# Fitting a minibinder to a Mesorhizobium GIY-YIG protein

How do you grip a surface that is greasy in one place and charged in the next? That is the problem posed by our target, a GIY-YIG domain-containing protein from Mesorhizobium. The site combines a largely hydrophobic helix with exposed phenylalanine, acidic side chains and arginines, and a binder that displaces water here must offer each something in return. Every structure and binding outcome you will meet is computed, not measured.

Here is the target: MQRIRIALVCAQALATLRPMTGYAYMTASQKRGTIYIGVTNDLGRRMPEHKSGTGSRFTSRYGVQRLVWYEEFFDITDAIQREKSLKRWPRQWKIELIEKANPEWFELFRGTGW

And here is our starting minibinder, the first lead: SLSRRARELVEAFFRFIKREYRRLGDPGREGLRELVDAALEGLTPAQRRFMRRYLAKNFDELFDYVNQ

Modelled complex:
């Protein structure tokens, strides 16, 4: 019982902290299409940049704008290391990672709710 | 090399742990470890993963802090 009480009061004491500082993410042109890998501290800012053609030369040139996967990190440096690792992966491993949670490669970005 | 957000989490967690450590009557190193294990369950999954990694390398820092 003390363990549950301590966990609850810890959650209450830390409730005002911002939960995430980094995202590693993948965008795609279509299901199983071209994949772009990025990192950001703000998906809500970054996804509109890609969709409006101001995010990167690659994503604007090839229409690689659909957010198909992301992972949240409390520390941006962990997100950067995840991005670097993903950039070295074979394409098939990236496809499998996406499809574990998003088999149809649906758009995951919901506008301003980030 | 901690981000601003990571420092904020560490500081807030350390302050919480110190308050609870004293309420428990300064239970020593093993009592501190039990307290930390219980408190970690109150964090979000991302915060918990980070804090476990941080404390794997920095537990003595926390122990010194709570005994200030």
């Amino acid at each position: 019982m003390q363990r549950i009480r301590i966990a609850l009061v810890c959650a209450q004491a830390l409730a005002t902290l911002r939960p995430m500082t980094g995202y590693a993410y993948m965008t795609a042109s279509q299901k199983r299409g071209t994949i772009y890998i990025g990192v950001t501290n703000d998906l809500g800012r970054r996804m509109p940049e890609h969709k409006s053609g101001t995010g990167s030369r690659f994503t604007s040139r090839y229409g690689v704008q659909r957010l198909v996967w992301y992972e949240e990190f409390f520390d941006i440096t962990d997100a950067i290391q995840r991005e670097k690792s993903l950039k070295r992966w074979p394409r098939q491993w990236k496809i499998e990672l996406i499809e574990k949670a998003n088999p149809e490669w649906f758009e995951l970005f919901r506008g301003t709710g980030w | 090399s901690l981000s601003r957000r990571a420092r904020e989490l560490v500081e807030a967690f350390f302050r919480f742990i110190k308050r609870e450590y004293r309420r428990l009557g300064d239970p020593g190193r093993e009592g501190l470890r039990e307290l930390v294990d219980a408190a970690l369950e109150g964090l979000t999954p991302a915060q918990r993963r980070f804090m476990r990694r941080y404390l794997a390398k920095n537990f003595d820092e926390l122990f010194d802090y709570v005994n200030q």

## Round 1: L2Y, L24I and Q47A

Binder L2 and L24 make no lasting contact, while Q47, in helix 3, rests on target F74. Predicted affinity for the triple variant goes up sharply, and it becomes the current lead.

A47 still meets target F74, Y2 grazes target D78, and I24 grazes target Q2. Binder S3 settles against target D75 and T77 and hydrogen-bonds through its backbone to D78. Binder R5 moves away from the like-charged side chain of target R18, while binder R53 loses its salt bridge to target D78. The better-seated N-terminus may help, but we cannot credit any one swap.

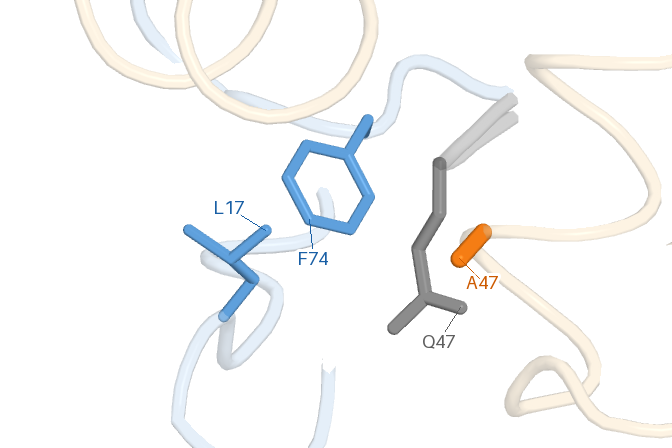
Q47A beside target L17 and F74, with the old side chain gray, the new one orange and target residues blue. Dashes in these pictures mark polar contacts in a single prediction; the text counts only contacts that most of the models share.

## Round 2: R5K, A47K and R53E

Binder R5 is busy: it hydrogen-bonds to the backbone of target R18, lies against M20 and F74, and pairs with D75. Binder A47 touches target F74, and R53 hydrogen-bonds to the target's E72 backbone. This variant will presumably bind far more weakly than the current lead, which stays.

No reliable binding geometry emerges. Lysine offers fewer hydrogen-bond donors than arginine, and glutamate may be repelled by the target's acids, but the causes are entangled.

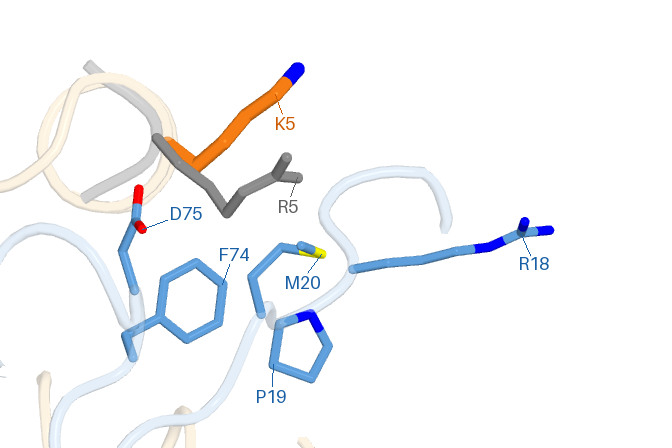
R5K laid onto the earlier design's pose, near target R18, M20, F74 and D75.

## Round 3: R5A, F13N and L43I

Alongside binder R5, we change F13 and L43, which both cover target C10 and L14. A note on this trio: predicted binding drops steeply, so we keep the lead.

The complex cannot be placed with confidence. Removing arginine's hydrogen bonds and making a greasy contact polar could each be costly.

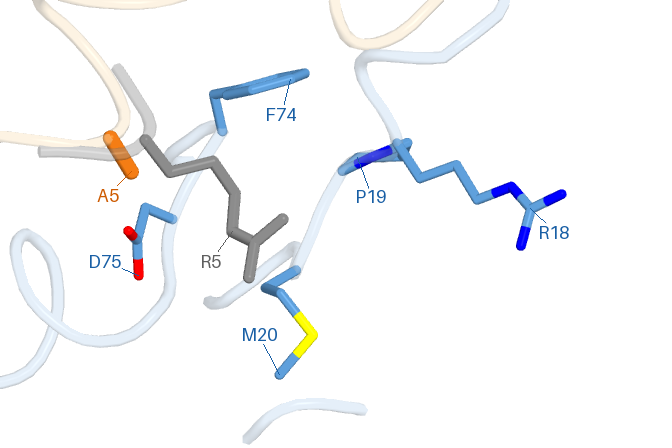
R5A laid onto the earlier design's pose, near target R18, M20, F74 and D75.

## Round 4: E20A, A38G and L43V

Binder E20 forms a salt bridge with the target's R5, A38 sits against target R3 and I6, and L43 covers target C10 and L14. Predicted affinity goes down, and the swaps are dropped.

All three smaller residues only skim the target, and the salt bridge is gone. Binder L9 gains target L14 and L17, apparently too little compensation.

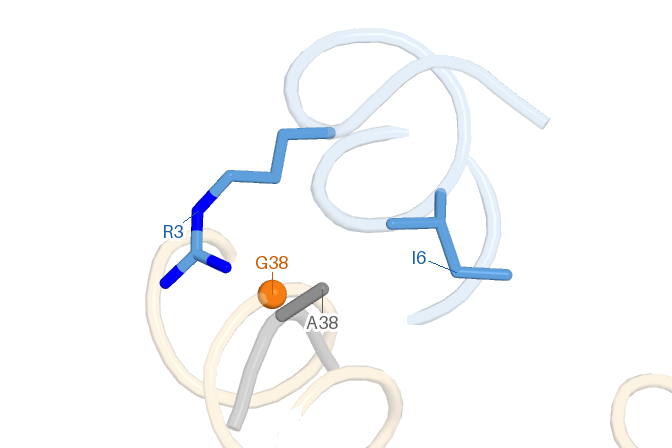
A38G beside target R3 and I6.

## Round 5: A39I, A47L and R49K

Binder A39 touches target C10, A47 touches target F74, and R49 pairs with target E72. We expect much weaker binding from this variant, and the lead holds.

Its placement is uncertain. Enlarging two alanines may crowd the interface, though the lysine could contribute too.

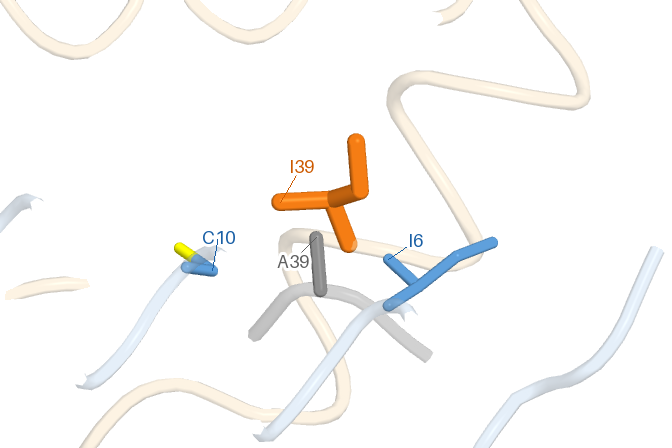
A39I beside target I6 and C10.

## Round 6: G42Y

Binder G42, in helix 2, brushes target A7 and A11. A note on G42Y: computed binding falls a long way, and glycine stays.

There is no trustworthy pose to inspect. The helices probably approach too closely here to admit a ring.

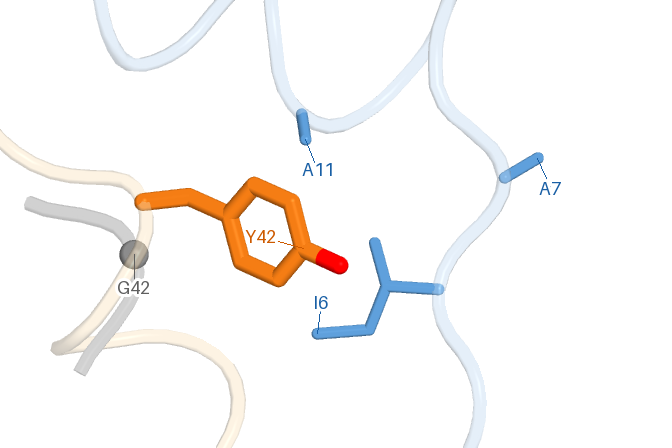
G42Y near target I6, A7 and A11.

## Round 7: L43F

Now binder L43, the loop residue over target C10 and L14, changes alone. Predicted affinity drops sharply, so leucine remains.

The model finds no convincing arrangement. Phenylalanine is hydrophobic too, which suggests that shape matters, as the variants containing isoleucine and valine also hint.

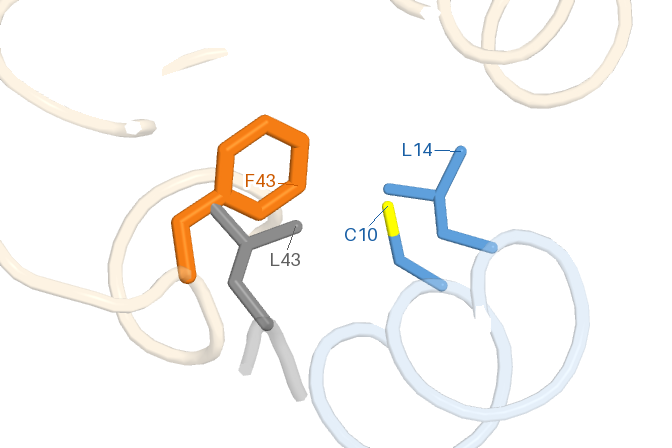
L43F beside target C10 and L14.

## Round 8: R5F

We return to binder R5, which reaches target R18, M20, F74 and D75. R5F will presumably bind far more weakly than the current lead, and we set it aside.

The docking is unresolved, and this time the position is isolated. A ring supplies bulk but neither charge nor hydrogen bonds, so arginine's polar tip is likely important.

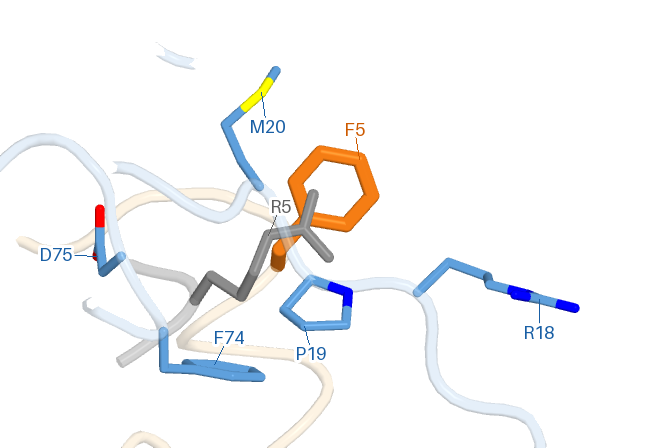
R5F near target R18, M20, F74 and D75.

## Round 9: A12V

Binder A12, in helix 1, lies against target L14. A note on A12V: predicted binding goes down, and we retain alanine.

Valine still meets target L14, and binder L9 gains target L14 and L17. But binder S3, A46 and R49 lose their packing against target T77, P19 and E72, respectively. Perhaps the added bulk tilts the binder.

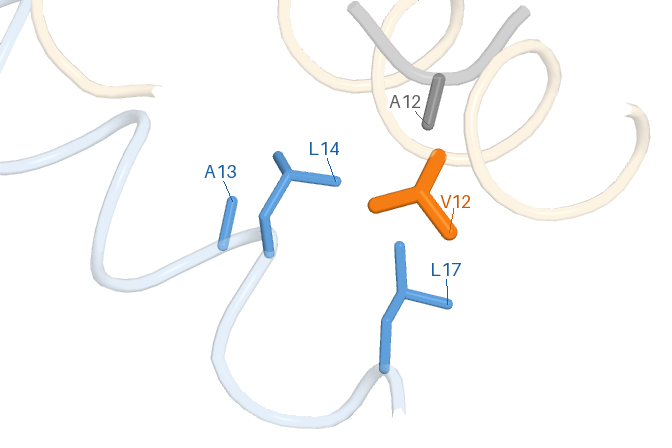
A12V beside target A13, L14 and L17.

## Round 10: A6S

Binder A6 lightly contacts target F74 and D78. Predicted affinity for A6S goes up, making it the current lead.

Serine hydrogen-bonds to target D78. Its hydroxyl probably gives that carboxylate a partner while taking little extra room.

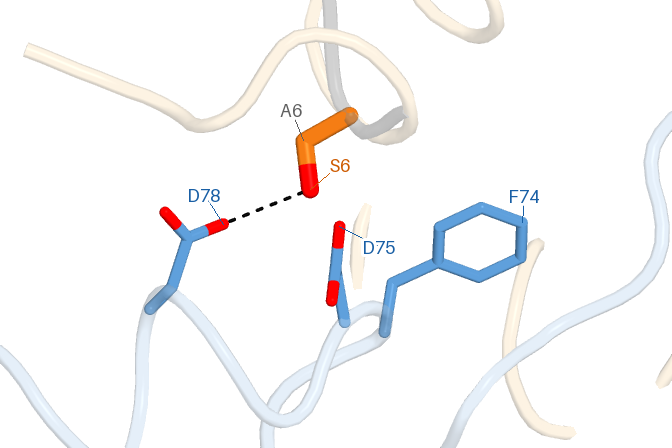
A6S beside target F74, D75 and D78.

## Round 11: Y2A

Binder Y2 only grazes target D78. The alanine variant is expected to bind much more weakly than the current lead, so tyrosine stays.

Alanine grazes the same residue, but binder S3 loses target T77, and binder R5 loses target F74 and its salt bridge to D75. Tyrosine may support its neighbours, since its own contact explains little.

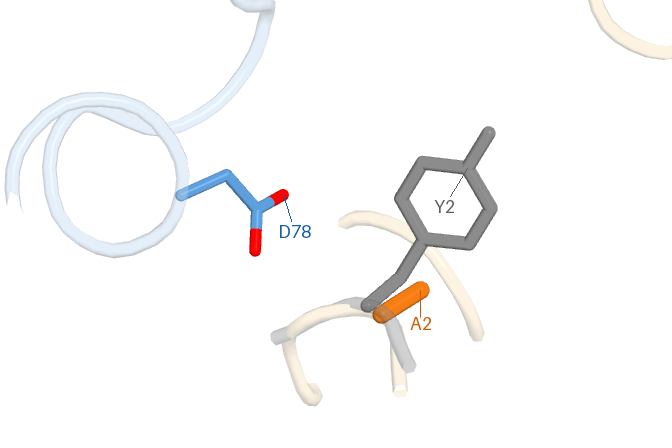
Y2A beside target D78.

## Round 12: Y2L

Here binder Y2, at the edge of target D78, reverts to the original leucine. A note on Y2L: predicted binding declines, though less than with alanine, and the lead is unchanged.

Leucine also skims target D78, and binder R5 again loses its salt bridge to target D75. Bulk may partly substitute for the ring.

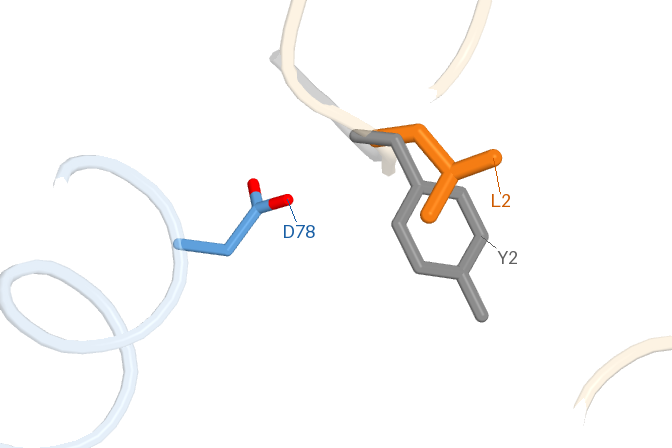
Y2L beside target D78.

## Round 13: F13R

Binder F13 covers target C10 and L14. Predicted affinity for F13R plunges, and we keep phenylalanine.

No dependable pose results. Burying a charge on this hydrophobic patch is probably expensive, and the earlier asparagine variant is consistent with a dislike of polarity here.

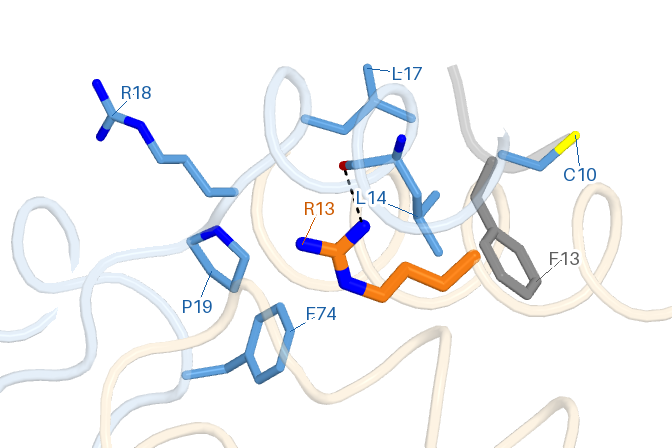
F13R among target residues including C10, L14, L17 and F74.

## Round 14: A46V

Binder A46, in helix 3, touches only target P19. A46V will presumably bind much more strongly than the current lead, and it takes over.

Valine reaches target P19, T21, E72 and F74, likely filling space that alanine leaves empty. Binder R49 packs less against target E72, and binder R5 loses its salt bridge to target D75. That bridge, then, seems dispensable, and is unlikely to be the whole story behind the position 2 results.

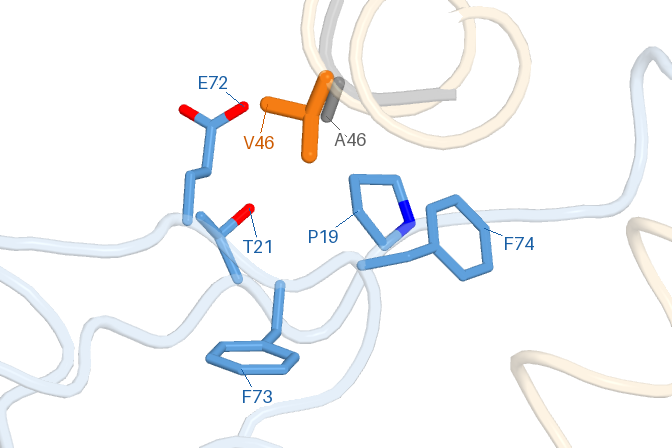
A46V beside target P19, T21, E72, F73 and F74.

## Round 15: Y2L, S6K and R23K

Binder Y2 grazes target D78, S6 hydrogen-bonds to it, and R23 sits near the like-charged target R5. A note on this combination: predicted binding falls heavily, and nothing carries forward.

K6 gains target F74 and a salt bridge to D78, while L2 and K23 make no steady contact. Binder S3 loses its hold on target D75, T77 and D78. The new bridge apparently cannot offset a loosened N-terminus, though Y2L is already unfavorable alone, so we cannot simply blame K6.

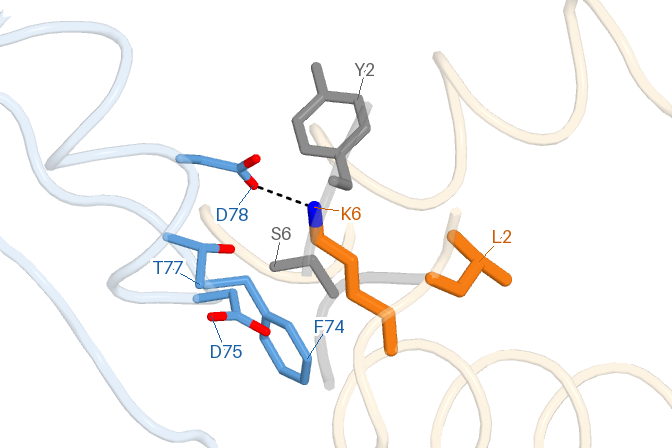
S6K and Y2L near target F74, D75, T77 and D78.

## Round 16: E34D, A39E and A47V

Binder E34 brushes target R3, A39 meets target C10, and A47 meets target F74. Predicted affinity goes far down, and the lead stands.

The binder's position is again uncertain. A carboxylate against target C10 or crowding at F74 could be responsible.

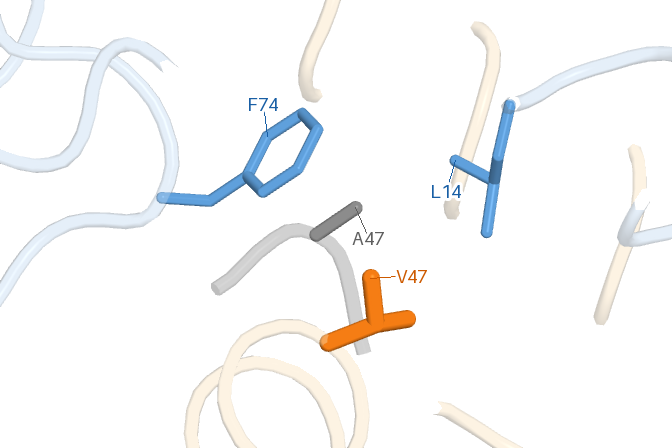
A47V beside target L14 and F74.

## What this target wants

The best design comes from round 14 and carries L2Y, A6S, L24I, A46V and Q47A. It is predicted to bind far better than the start, with a confidently modelled interface.

Its sequence is: SYSRRSRELVEAFFRFIKREYRRIGDPGREGLRELVDAALEGLTPVARRFMRRYLAKNFDELFDYVNQ

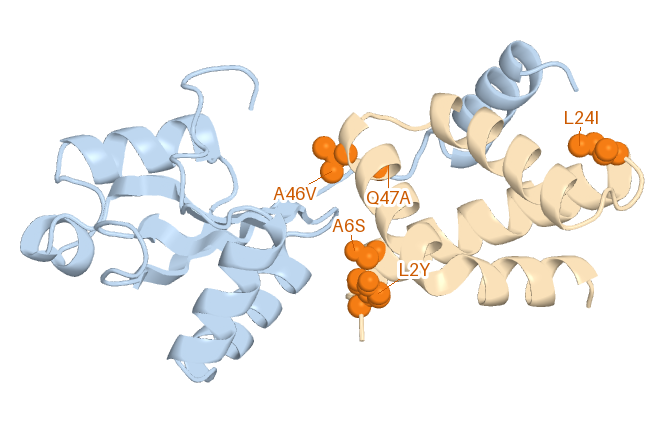
The final complex, with the target pale blue, the binder pale orange and side chains that differ from the start as orange spheres.

Along the target's hydrophobic helix, the predictions favor phenylalanine at binder position 13 and leucine at 43, covering target C10 and L14. Binder F16 and L35 extend that cover to target I6, although neither is varied here. Around target P19 and F74, they favor valine at binder 46, with L9, A47 and F50 also meeting the target's ring.

On the polar side, they favor arginine at binder 5, reaching the target's R18 backbone, and serine at 6, joining binder S3 at target D78. Tyrosine is preferred at binder 2 despite its light contact. Binder E20, R49 and R53 pair with target R5, E72 and E71, respectively, but their individual worth is untested.

The predictions disfavor charge at binder 13, a ring at 5, 42 or 43, and valine at 12. Larger residues at 39 and 47 are suspect too, though only tried alongside other swaps. Add bulk where there is room, keep close approaches small, and weigh each new contact against those it displaces.